# Shaping a nanobody against a Photobacterium ATPase

The starting design is a nanobody that lies across helices of its target, an ATPase from Photobacterium (possibly just one domain of it). All structures and binding effects here are computed, not measured.

Target sequence: MCHRLLGISLIAASIAVPAQAAGITAHPVPGQPLSENAQRLINLYTTYLLKDAVLQACTRSVEPTRIQVNHQYIEYSRLALEYIQAGRQVVKQQLPKVDLIAWQSKLANSQEYYVNGFSEFSDERVTLECQQVANALEAMNQRFAALRY

Starting nanobody: EVQLVESGGGVVQPGGSLRLSCAASGFTFSAYGMYWYRQAAGIERELIASISNDGDTNYVDSVKGRFTISRDNSENTMYLQMNSLRAEDTGLYYCARILFPGIYFPYVGSDEVAYWGQGTLVTVSS

Backbone model:
């Protein structure tokens, strides 16, 4: 089974395309954008890094939503482990310094949105945002589970 | 409820121009990167342009130099200015939002899209 994420993960929700995964082979060239595969792996690593901020923000959601977000992040961490580890290596090995700084800044901004931005939302708004996260993670997890077979 | 509503599609001759709009509601628009996709008949949706919450942009090569993505956070609206249109630009154009605010992925697979609009049809024919 190949672990290629770009273009085939969860696309099946819109168009039926056979999923295939491949190892990471792309390396950035100075002054050129990262490959689509490398960018997709960074996205999955970034999603993993947001877990603690999202779970903290979602403690105010209604119990069914809060339980679902936590469950789906645990499943995400398990099902996407190989991709998360590959994304970490892309960040360590393939990002030029300027792009690494930009990525770190964008990650911190997203963490800030959850940690401090959610404090200004009503409990109902927190539940709505957290339900969106739970639903998206569930869709991603269903796709990763299918890839293991 | 998150809603994305595209408009501005139509029929245009090759070389012509169109401006698409995506009106957003139900979320903090200014916190999210936003994306334009297109879908030609018989193929999957493809990313064509993206814009960060801060206004940074990315384009696929086939539209670079011809299309301009922009946003107006005060109006909760994203735009796609399409110039020098070609027959291969024909298709349904969708705006899309990803899962997480405050982060920008220049490339996002359609499987990472959390919300889609209904699409607006662009037909380029002589």
């Amino acid at each position: 089974m190949c672990h290629r994420l770009l273009g085939i993960s969860l696309i099946a929700a819109s168009i039926a395309v056979p999923a295939q995964a491949a190892g990471i082979t792309a390396h950035p060239v100075p002054g050129q954008p990262l490959s689509e595969n490398a960018q997709r792996l960074i996205n999955l690593y970034t999603t993993y890094l947001l877990k603690d901020a999202v779970l903290q923000a979602c403690t105010r959601s209604v119990e069914p939503t809060r339980i679902q977000v936590n469950h789906q992040y645990i499943e995400y961490s398990r099902l996407a482990l190989e991709y998360i580890q590959a994304g970490r290596q892309v960040v360590k090995q393939q990002l030029p310094k300027v792009d690494l700084i930009a990525w770190q800044s964008k990650l911190a901004n997203s963490q800030e949105y959850y940690v401090n931005g959610f404090s200004e939302f009503s409990d109902e708004r927190v539940t709505l945002e957290c339900q969106q996260v739970a639903n998206a993670l569930e869709a991603m997890n269903q796709r990763f589970a299918a890839l293991r077979y | 409820e998150v809603q994305l509503v595209e408009s501005g599609g139509g029929v245009v001759q090759p070389g012509g121009s169109l401006r698409l709009s995506c009106a957003a509601s139900g979320f903090t628009f200014s916190a999210y990167g936003m994306y334009w996709y297109r879908q030609a008949a018989g193929i999957e949706r493809e990313l064509i342009a993206s814009i960060s919450n801060d206004g940074d942009t990315n384009y696929v090569d086939s539209v670079k130099g011809r299309f301009t993505i922009s946003r107006d956070n005060s109006e909760n609206t994203m735009y796609l200015q399409m110039n020098s249109l070609r027959a291969e630009d024909t298709g349904l154009y969708y705006c899309a939002r990803i899962l997480f605010p405050g982060i920008y992925f220049p490339y996002v697979g359609s499987d990472e899209v959390a919300y889609w609009g209904q699409g607006t049809l662009v037909t380029v024919s002589s």

Numbering runs sequentially along each chain and follows no antibody scheme. The nanobody's long third binding loop, CDR3, makes most of the contact. Its Phe100 rests against target Thr47, Leu50 and Tyr114, while its Phe105, Tyr107, Asp111 and Glu112 line the target helix from Glu36 to Thr46. From the shorter loops, CDR1 and CDR2, binder Tyr32 hydrogen-bonds to target Glu129 and binder Asp54 forms a salt bridge with target Lys106.

Each candidate edits the working design, meaning the best nanobody so far.

## CDR3 and its flanking loops

What happens if Asp54 to Ala is combined with Phe100 to Tyr?

Prediction: The modelled interaction gets much weaker, and neither edit is kept. No reliable pose emerges, so the new contacts are unknown. Alanine cannot form the salt bridge to target Lys106, and tyrosine adds a polar hydroxyl to a ring that sat against target Leu50. Either could be responsible.

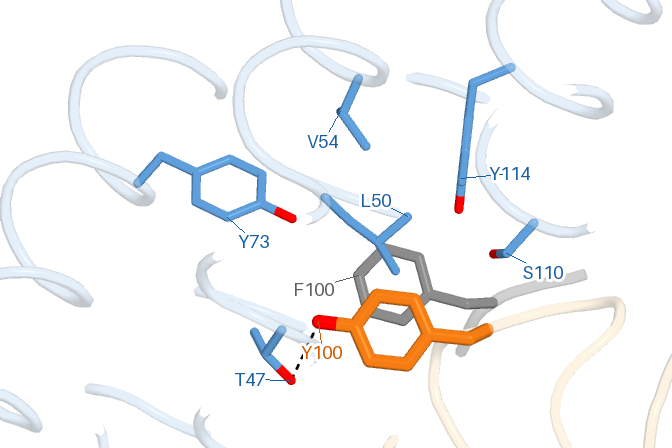
Phe100 to Tyr near target Thr47, Leu50 and Tyr114, with the old side chain gray, the new one orange and target residues blue. The close-ups each come from a single predicted structure, whose polar contacts are dashed; the text counts only contacts that most of the models share.

How does Arg97 to Gln fare alongside Phe105 to Trp?

Prediction: The pair is predicted to be harmful and is dropped. Binder Gln97 loses arginine's hydrogen bond to target Gln132. The larger Trp105 reaches target Ile42 and Trp103 and hydrogen-bonds to Asn43, but the nanobody shifts and its Leu99 leaves target Val133. Local gains can come with losses elsewhere.

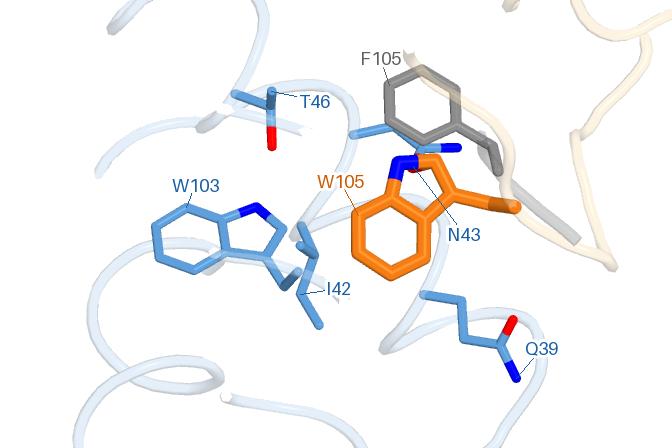
Phe105 to Trp beside target Ile42, Asn43 and Trp103.

What does Asp111 to Asn do?

Prediction: This candidate is predicted to bind more tightly and becomes the working design. Aspartate formed a salt bridge with target Arg40; the neutral asparagine instead lies against target Arg143 and hydrogen-bonds to it through its backbone. Binder Val113 also gains a backbone bond to that arginine, and binder Glu112 meets target Leu44. Since backbone bonds do not require asparagine, the benefit may lie in how the whole loop settles.

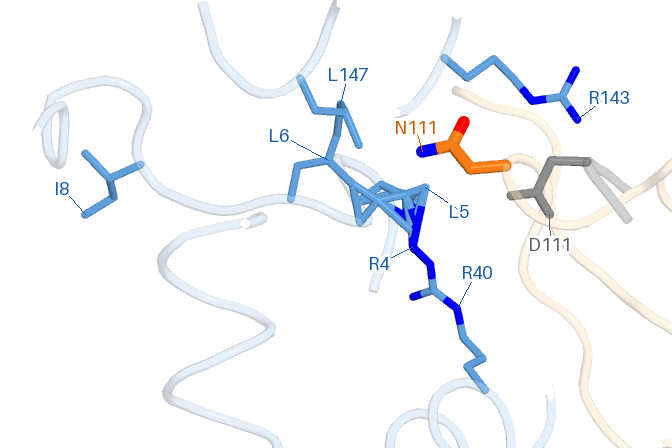
Asp111 to Asn with target Arg40, Arg143 and Leu147.

With Asn111 in place, what follows from Tyr107 to Ile plus Glu112 to Asp?

Prediction: These edits are predicted to weaken binding and are set aside. Binder Ile107 retains tyrosine's contacts with target Glu36 and Gln39. The shorter Asp112 still pairs with target Arg40 but no longer reaches Leu44, and binder Phe100 loses target Val54. The lost reach or the lost ring could matter.

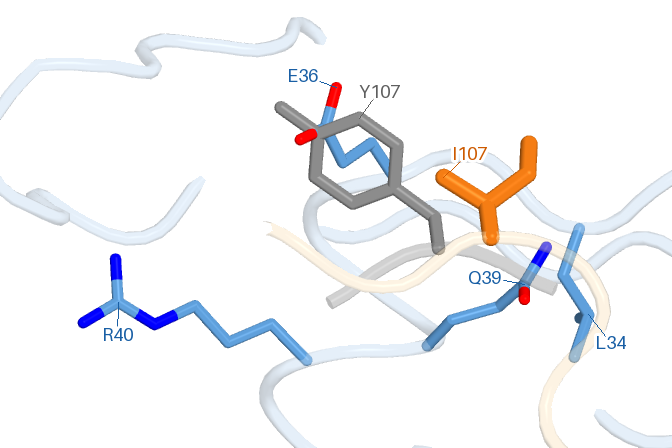
Tyr107 to Ile beside target Glu36, Gln39 and Arg40.

In CDR1, what is the effect of Tyr32 to Phe?

Prediction: The modelled interaction gets weaker, so tyrosine stays. In the working design, Tyr32 has no stable target contact, and phenylalanine only grazes target Tyr113. Yet the nanobody moves, losing contacts with target Leu137, Arg143 and Ala136. The hydroxyl may support the binding arrangement indirectly.

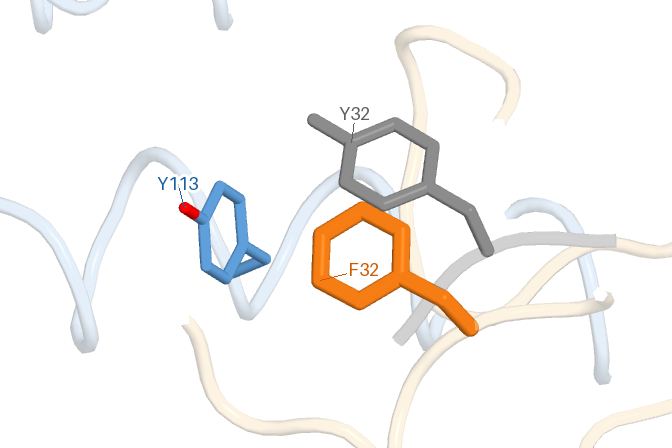
Tyr32 to Phe near target Tyr113.

## The loop facing target Glu36, Arg40 and Arg143

What comes of Asn58 to Glu together with Val108 to Ser?

Prediction: The candidate is predicted to bind more weakly and is not kept. Binder position 58 has no lasting target contact either way, and position 108 only brushes target Arg40 and Asn43. The pose changes, however, and binder Glu112 loses its salt bridge to target Arg40, suggesting an indirect effect.

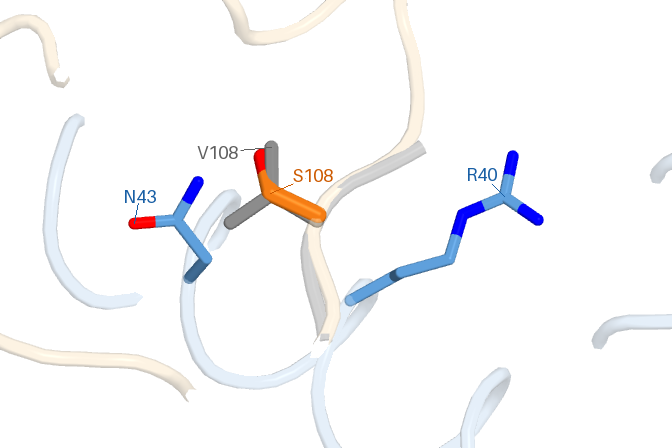
Val108 to Ser near target Arg40 and Asn43.

How about Phe105 to Gln with Asn111 to Gln?

Prediction: This combination is predicted to be harmful, and the working design stands. Binder Gln105 keeps target Asn43 but gives up the ring's hydrophobic contact with Ile42. Binder Gln111, one carbon longer than asparagine, loses hold of target Arg143. The two costs cannot be separated.

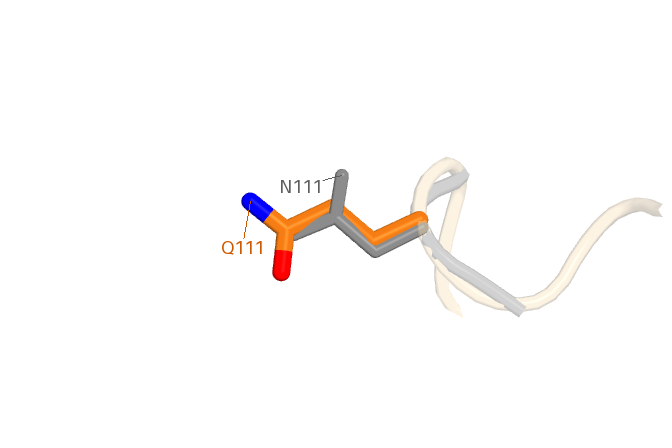
Asn111 to Gln, with the old binder laid onto the new pose and no target residue close enough to draw.

What if Gly26 to Arg accompanies Tyr107 to Ala?

Prediction: Modelled binding gets weaker, so both are discarded. Binder position 26 keeps its backbone bond to target Gln132, and Ala107 still meets target Glu36 and Gln39. Binder Ile103 slips off target Lys106, but the contacts at the edited sites do not explain the result.

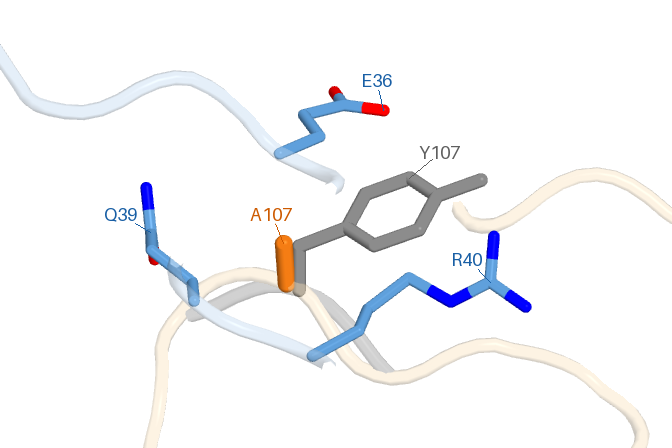
Tyr107 to Ala beside target Glu36, Gln39 and Arg40.

How does Tyr107 to Arg perform alone?

Prediction: It is predicted to weaken binding, and tyrosine remains. Arginine might seem a natural partner for target Glu36, but it touches that residue without forming a salt bridge and loses the packing and backbone bond to target Gln39. The nanobody also shifts, parting from target Val54 and Leu44. A nearby opposite charge does not guarantee a useful pairing.

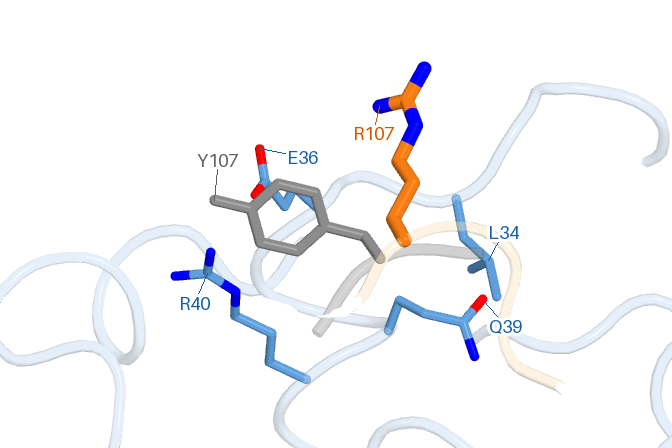
Tyr107 to Arg with target Leu34, Glu36, Gln39 and Arg40.

What does the binder edit Ser110 to Gln change?

Prediction: It is predicted to be harmless, with no clear gain, and is not adopted. Serine only skims target Arg143, and glutamine finds no steady partner. Binder Ile103 trades target Thr46 for target Ser110. The edited side chain appears to contribute little.

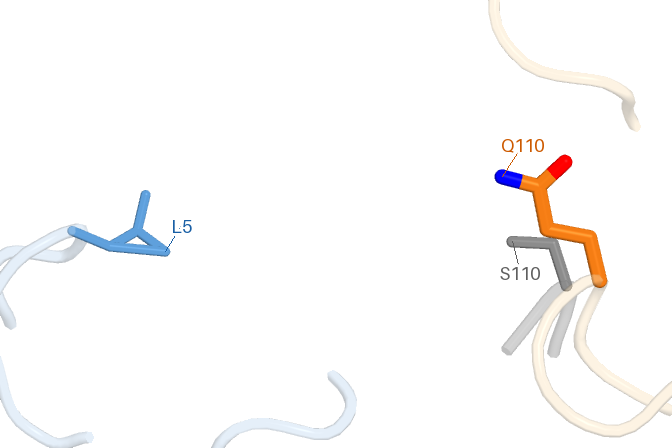
Binder Ser110 to Gln near target Leu5.

What results from Gly109 to Asp plus Asn111 to Asp?

Prediction: The candidate is predicted to bind far more weakly and is dropped. Binder Gly109 lightly touched target Arg40 and Asn111 held target Arg143, but now there is no dependable pose to inspect. Crowding negative charges near binder Glu112, or losing glycine's flexibility, might disturb the loop.

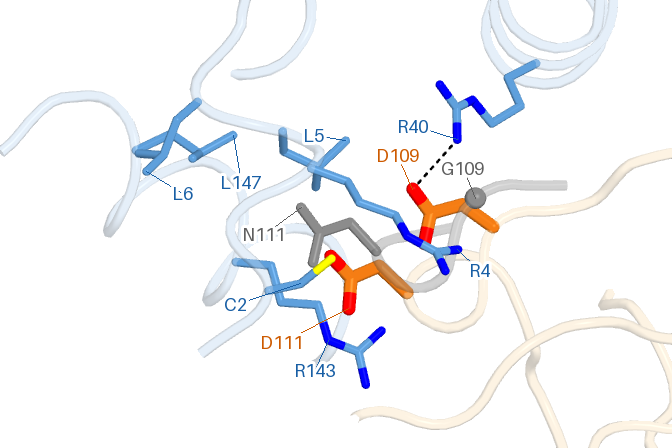
Gly109 to Asp and Asn111 to Asp with target Arg40, Arg143 and Leu147.

## Aromatic positions along the interface

What happens with Gly102 to Phe and Tyr104 to Phe?

Prediction: The modelled interaction gets much stronger, and both edits join Asn111 in the working design. Binder Gly102 hardly reached target Lys106 and Asn109, whereas Phe102 lies against target Asn109 and Tyr113. Binder Ile103 also gains target Leu107. Position 104 goes from a faint touch on target Lys106 to no stable contact. The new ring at 102 plausibly covers surface that glycine left bare, though neither edit is tested alone.

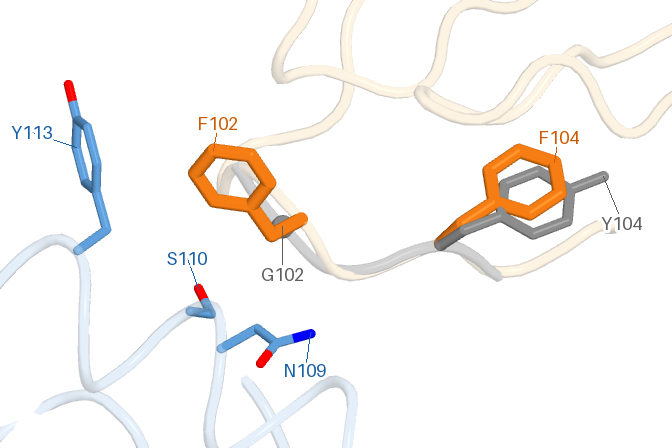
Gly102 to Phe and Tyr104 to Phe with target Asn109, Ser110 and Tyr113.

Back in CDR1, how does Phe27 to Tyr fare?

Prediction: Modelled binding is essentially unchanged, and phenylalanine is retained. Either ring only grazes target Gln132, so the added hydroxyl seems to have little to gain or disrupt.

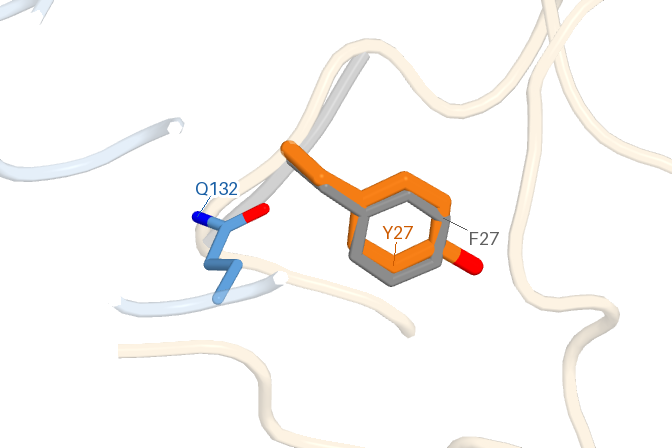
Phe27 to Tyr near target Gln132.

What is the effect of Phe105 to Gly with Asn111 to Asp?

Prediction: The pair is predicted to be very harmful and is rejected. Glycine gives up the ring's packing against target Ile42, Asn43 and Trp103, and binder Asp54 loses its salt bridge to target Lys106. Binder Asp111 keeps the contacts with target Arg143 and adds a salt bridge to Arg40. The missing ring is a likely cause, although aspartate was also the less favored residue at 111 earlier.

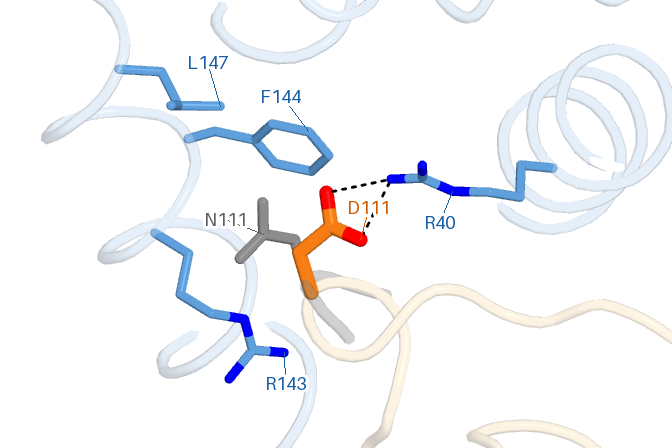
Asn111 to Asp among target Arg40, Arg143, Phe144 and Leu147.

And Phe105 to Tyr by itself?

Prediction: This edit is predicted to weaken binding greatly, so phenylalanine stays. Tyrosine keeps the same packing partners and adds hydrogen bonds to target Thr46 and Trp103, while binder Ile103 loses target Leu107. The contacts do not readily explain so large a drop. Perhaps stripping water from the hydroxyl costs more than its new bonds repay.

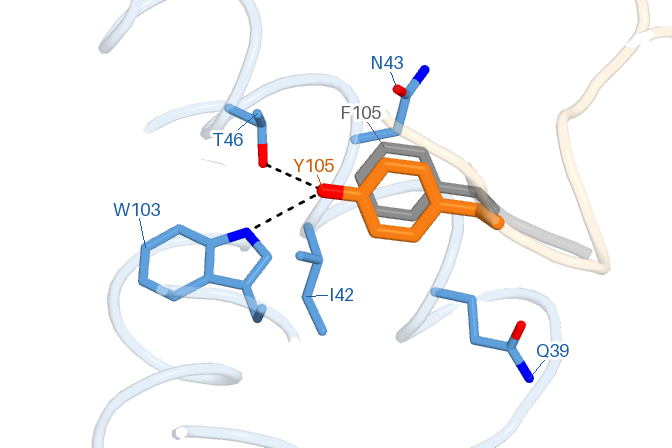
Phe105 to Tyr beside target Ile42, Asn43, Thr46 and Trp103.

What does Phe100 to Trp bring?

Prediction: The candidate is predicted to bind much more weakly and is set aside. Tryptophan retains target Thr47, Leu50, Val54 and Tyr114, reaches Tyr73 and hydrogen-bonds to Thr47. Target Ala136 exchanges binder Tyr115 for Leu99. The bulkier ring may fit with strain, something contacts alone would not reveal.

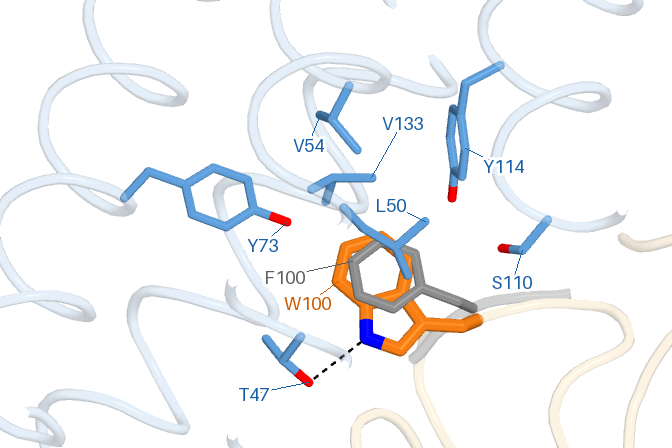
Phe100 to Trp among target Thr47, Leu50, Val54, Tyr73 and Tyr114.

How does the loop respond to Tyr107 to Pro?

Prediction: The modelled interaction gets far weaker, and the edit is dropped. Tyrosine lay against target Glu36 and Arg40 with a backbone bond to Gln39; proline merely brushes target Asn43. The nanobody repositions, its Phe104 meeting target Asp99 and Ala102 while its Ile103 leaves target Lys106 and Leu107. Proline's constrained backbone probably reshapes the loop.

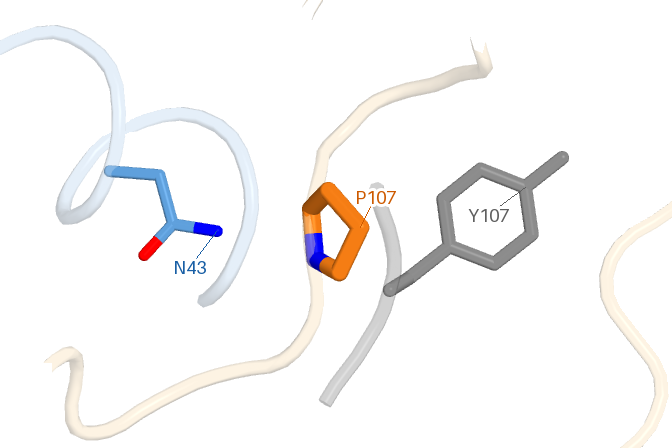
Tyr107 to Pro near target Asn43, with the old binder laid onto the new pose.

What if Tyr107 to Pro comes with Asn111 to Asp?

Prediction: Together they are predicted to be very harmful, leaving the working design unchanged. Binder Asp111 preserves the contacts with target Arg143, but Pro107 has no steady partner. The pose moves, with packing lost at target Leu137, Val54 and Lys106. Proline alone already produces a large loss, and aspartate does not rescue it.

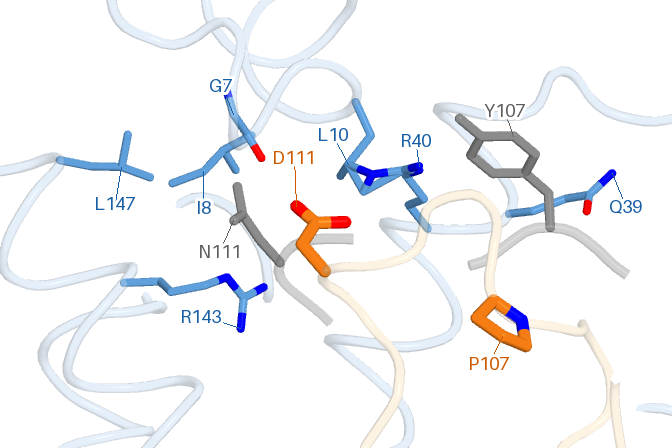
Tyr107 to Pro and Asn111 to Asp with target Gln39, Arg40 and Arg143.

## The whole interface

The best design overall carries Gly102 to Phe, Tyr104 to Phe and Asp111 to Asn. It is predicted to bind much more tightly than the starting nanobody, and its interface is modelled with confidence.

Final nanobody: EVQLVESGGGVVQPGGSLRLSCAASGFTFSAYGMYWYRQAAGIERELIASISNDGDTNYVDSVKGRFTISRDNSENTMYLQMNSLRAEDTGLYYCARILFPFIFFPYVGSNEVAYWGQGTLVTVSS

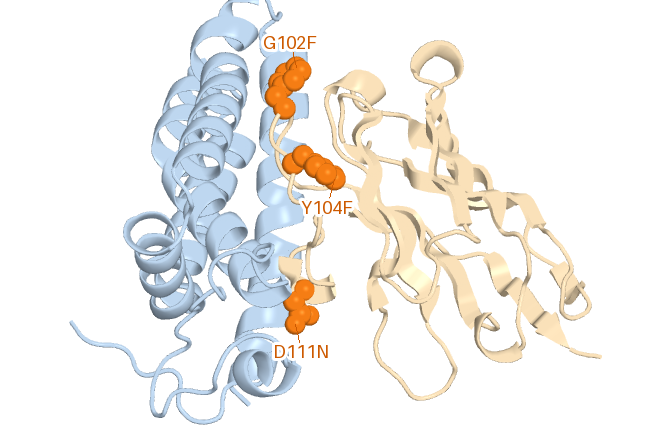
The final complex, with the target pale blue, the binder pale orange and side chains that differ from the start as orange spheres.

The predictions favor a hydrophobic CDR3 spread across the target's helices. Binder Phe100 sits against target Thr47, Leu50, Val54 and Tyr114, and binder Phe105 against target Ile42, Asn43 and Trp103. Both sites favor plain phenylalanine over the larger or more polar rings tried. Between them, binder Pro101 and Ile103 add packing, and Phe102, favored together with Phe104, covers target Asn109 and Tyr113.

Further along the binder, the predictions favor tyrosine at 107 beside target Glu36 and Gln39, neutral asparagine at 111 against target Arg143, and glutamate at 112 reaching target Arg40 and Leu44, though that glutamate is edited only in a pair. Binder positions 27 and 110 tolerate the edits tried.

They argue against proline or arginine at binder position 107, aspartates at both 109 and 111, and removing the hydroxyl of binder Tyr32. Extra hydrogen bonds from positions 100 and 105 are no reason to replace phenylalanine: every candidate that gains them is predicted to bind more weakly.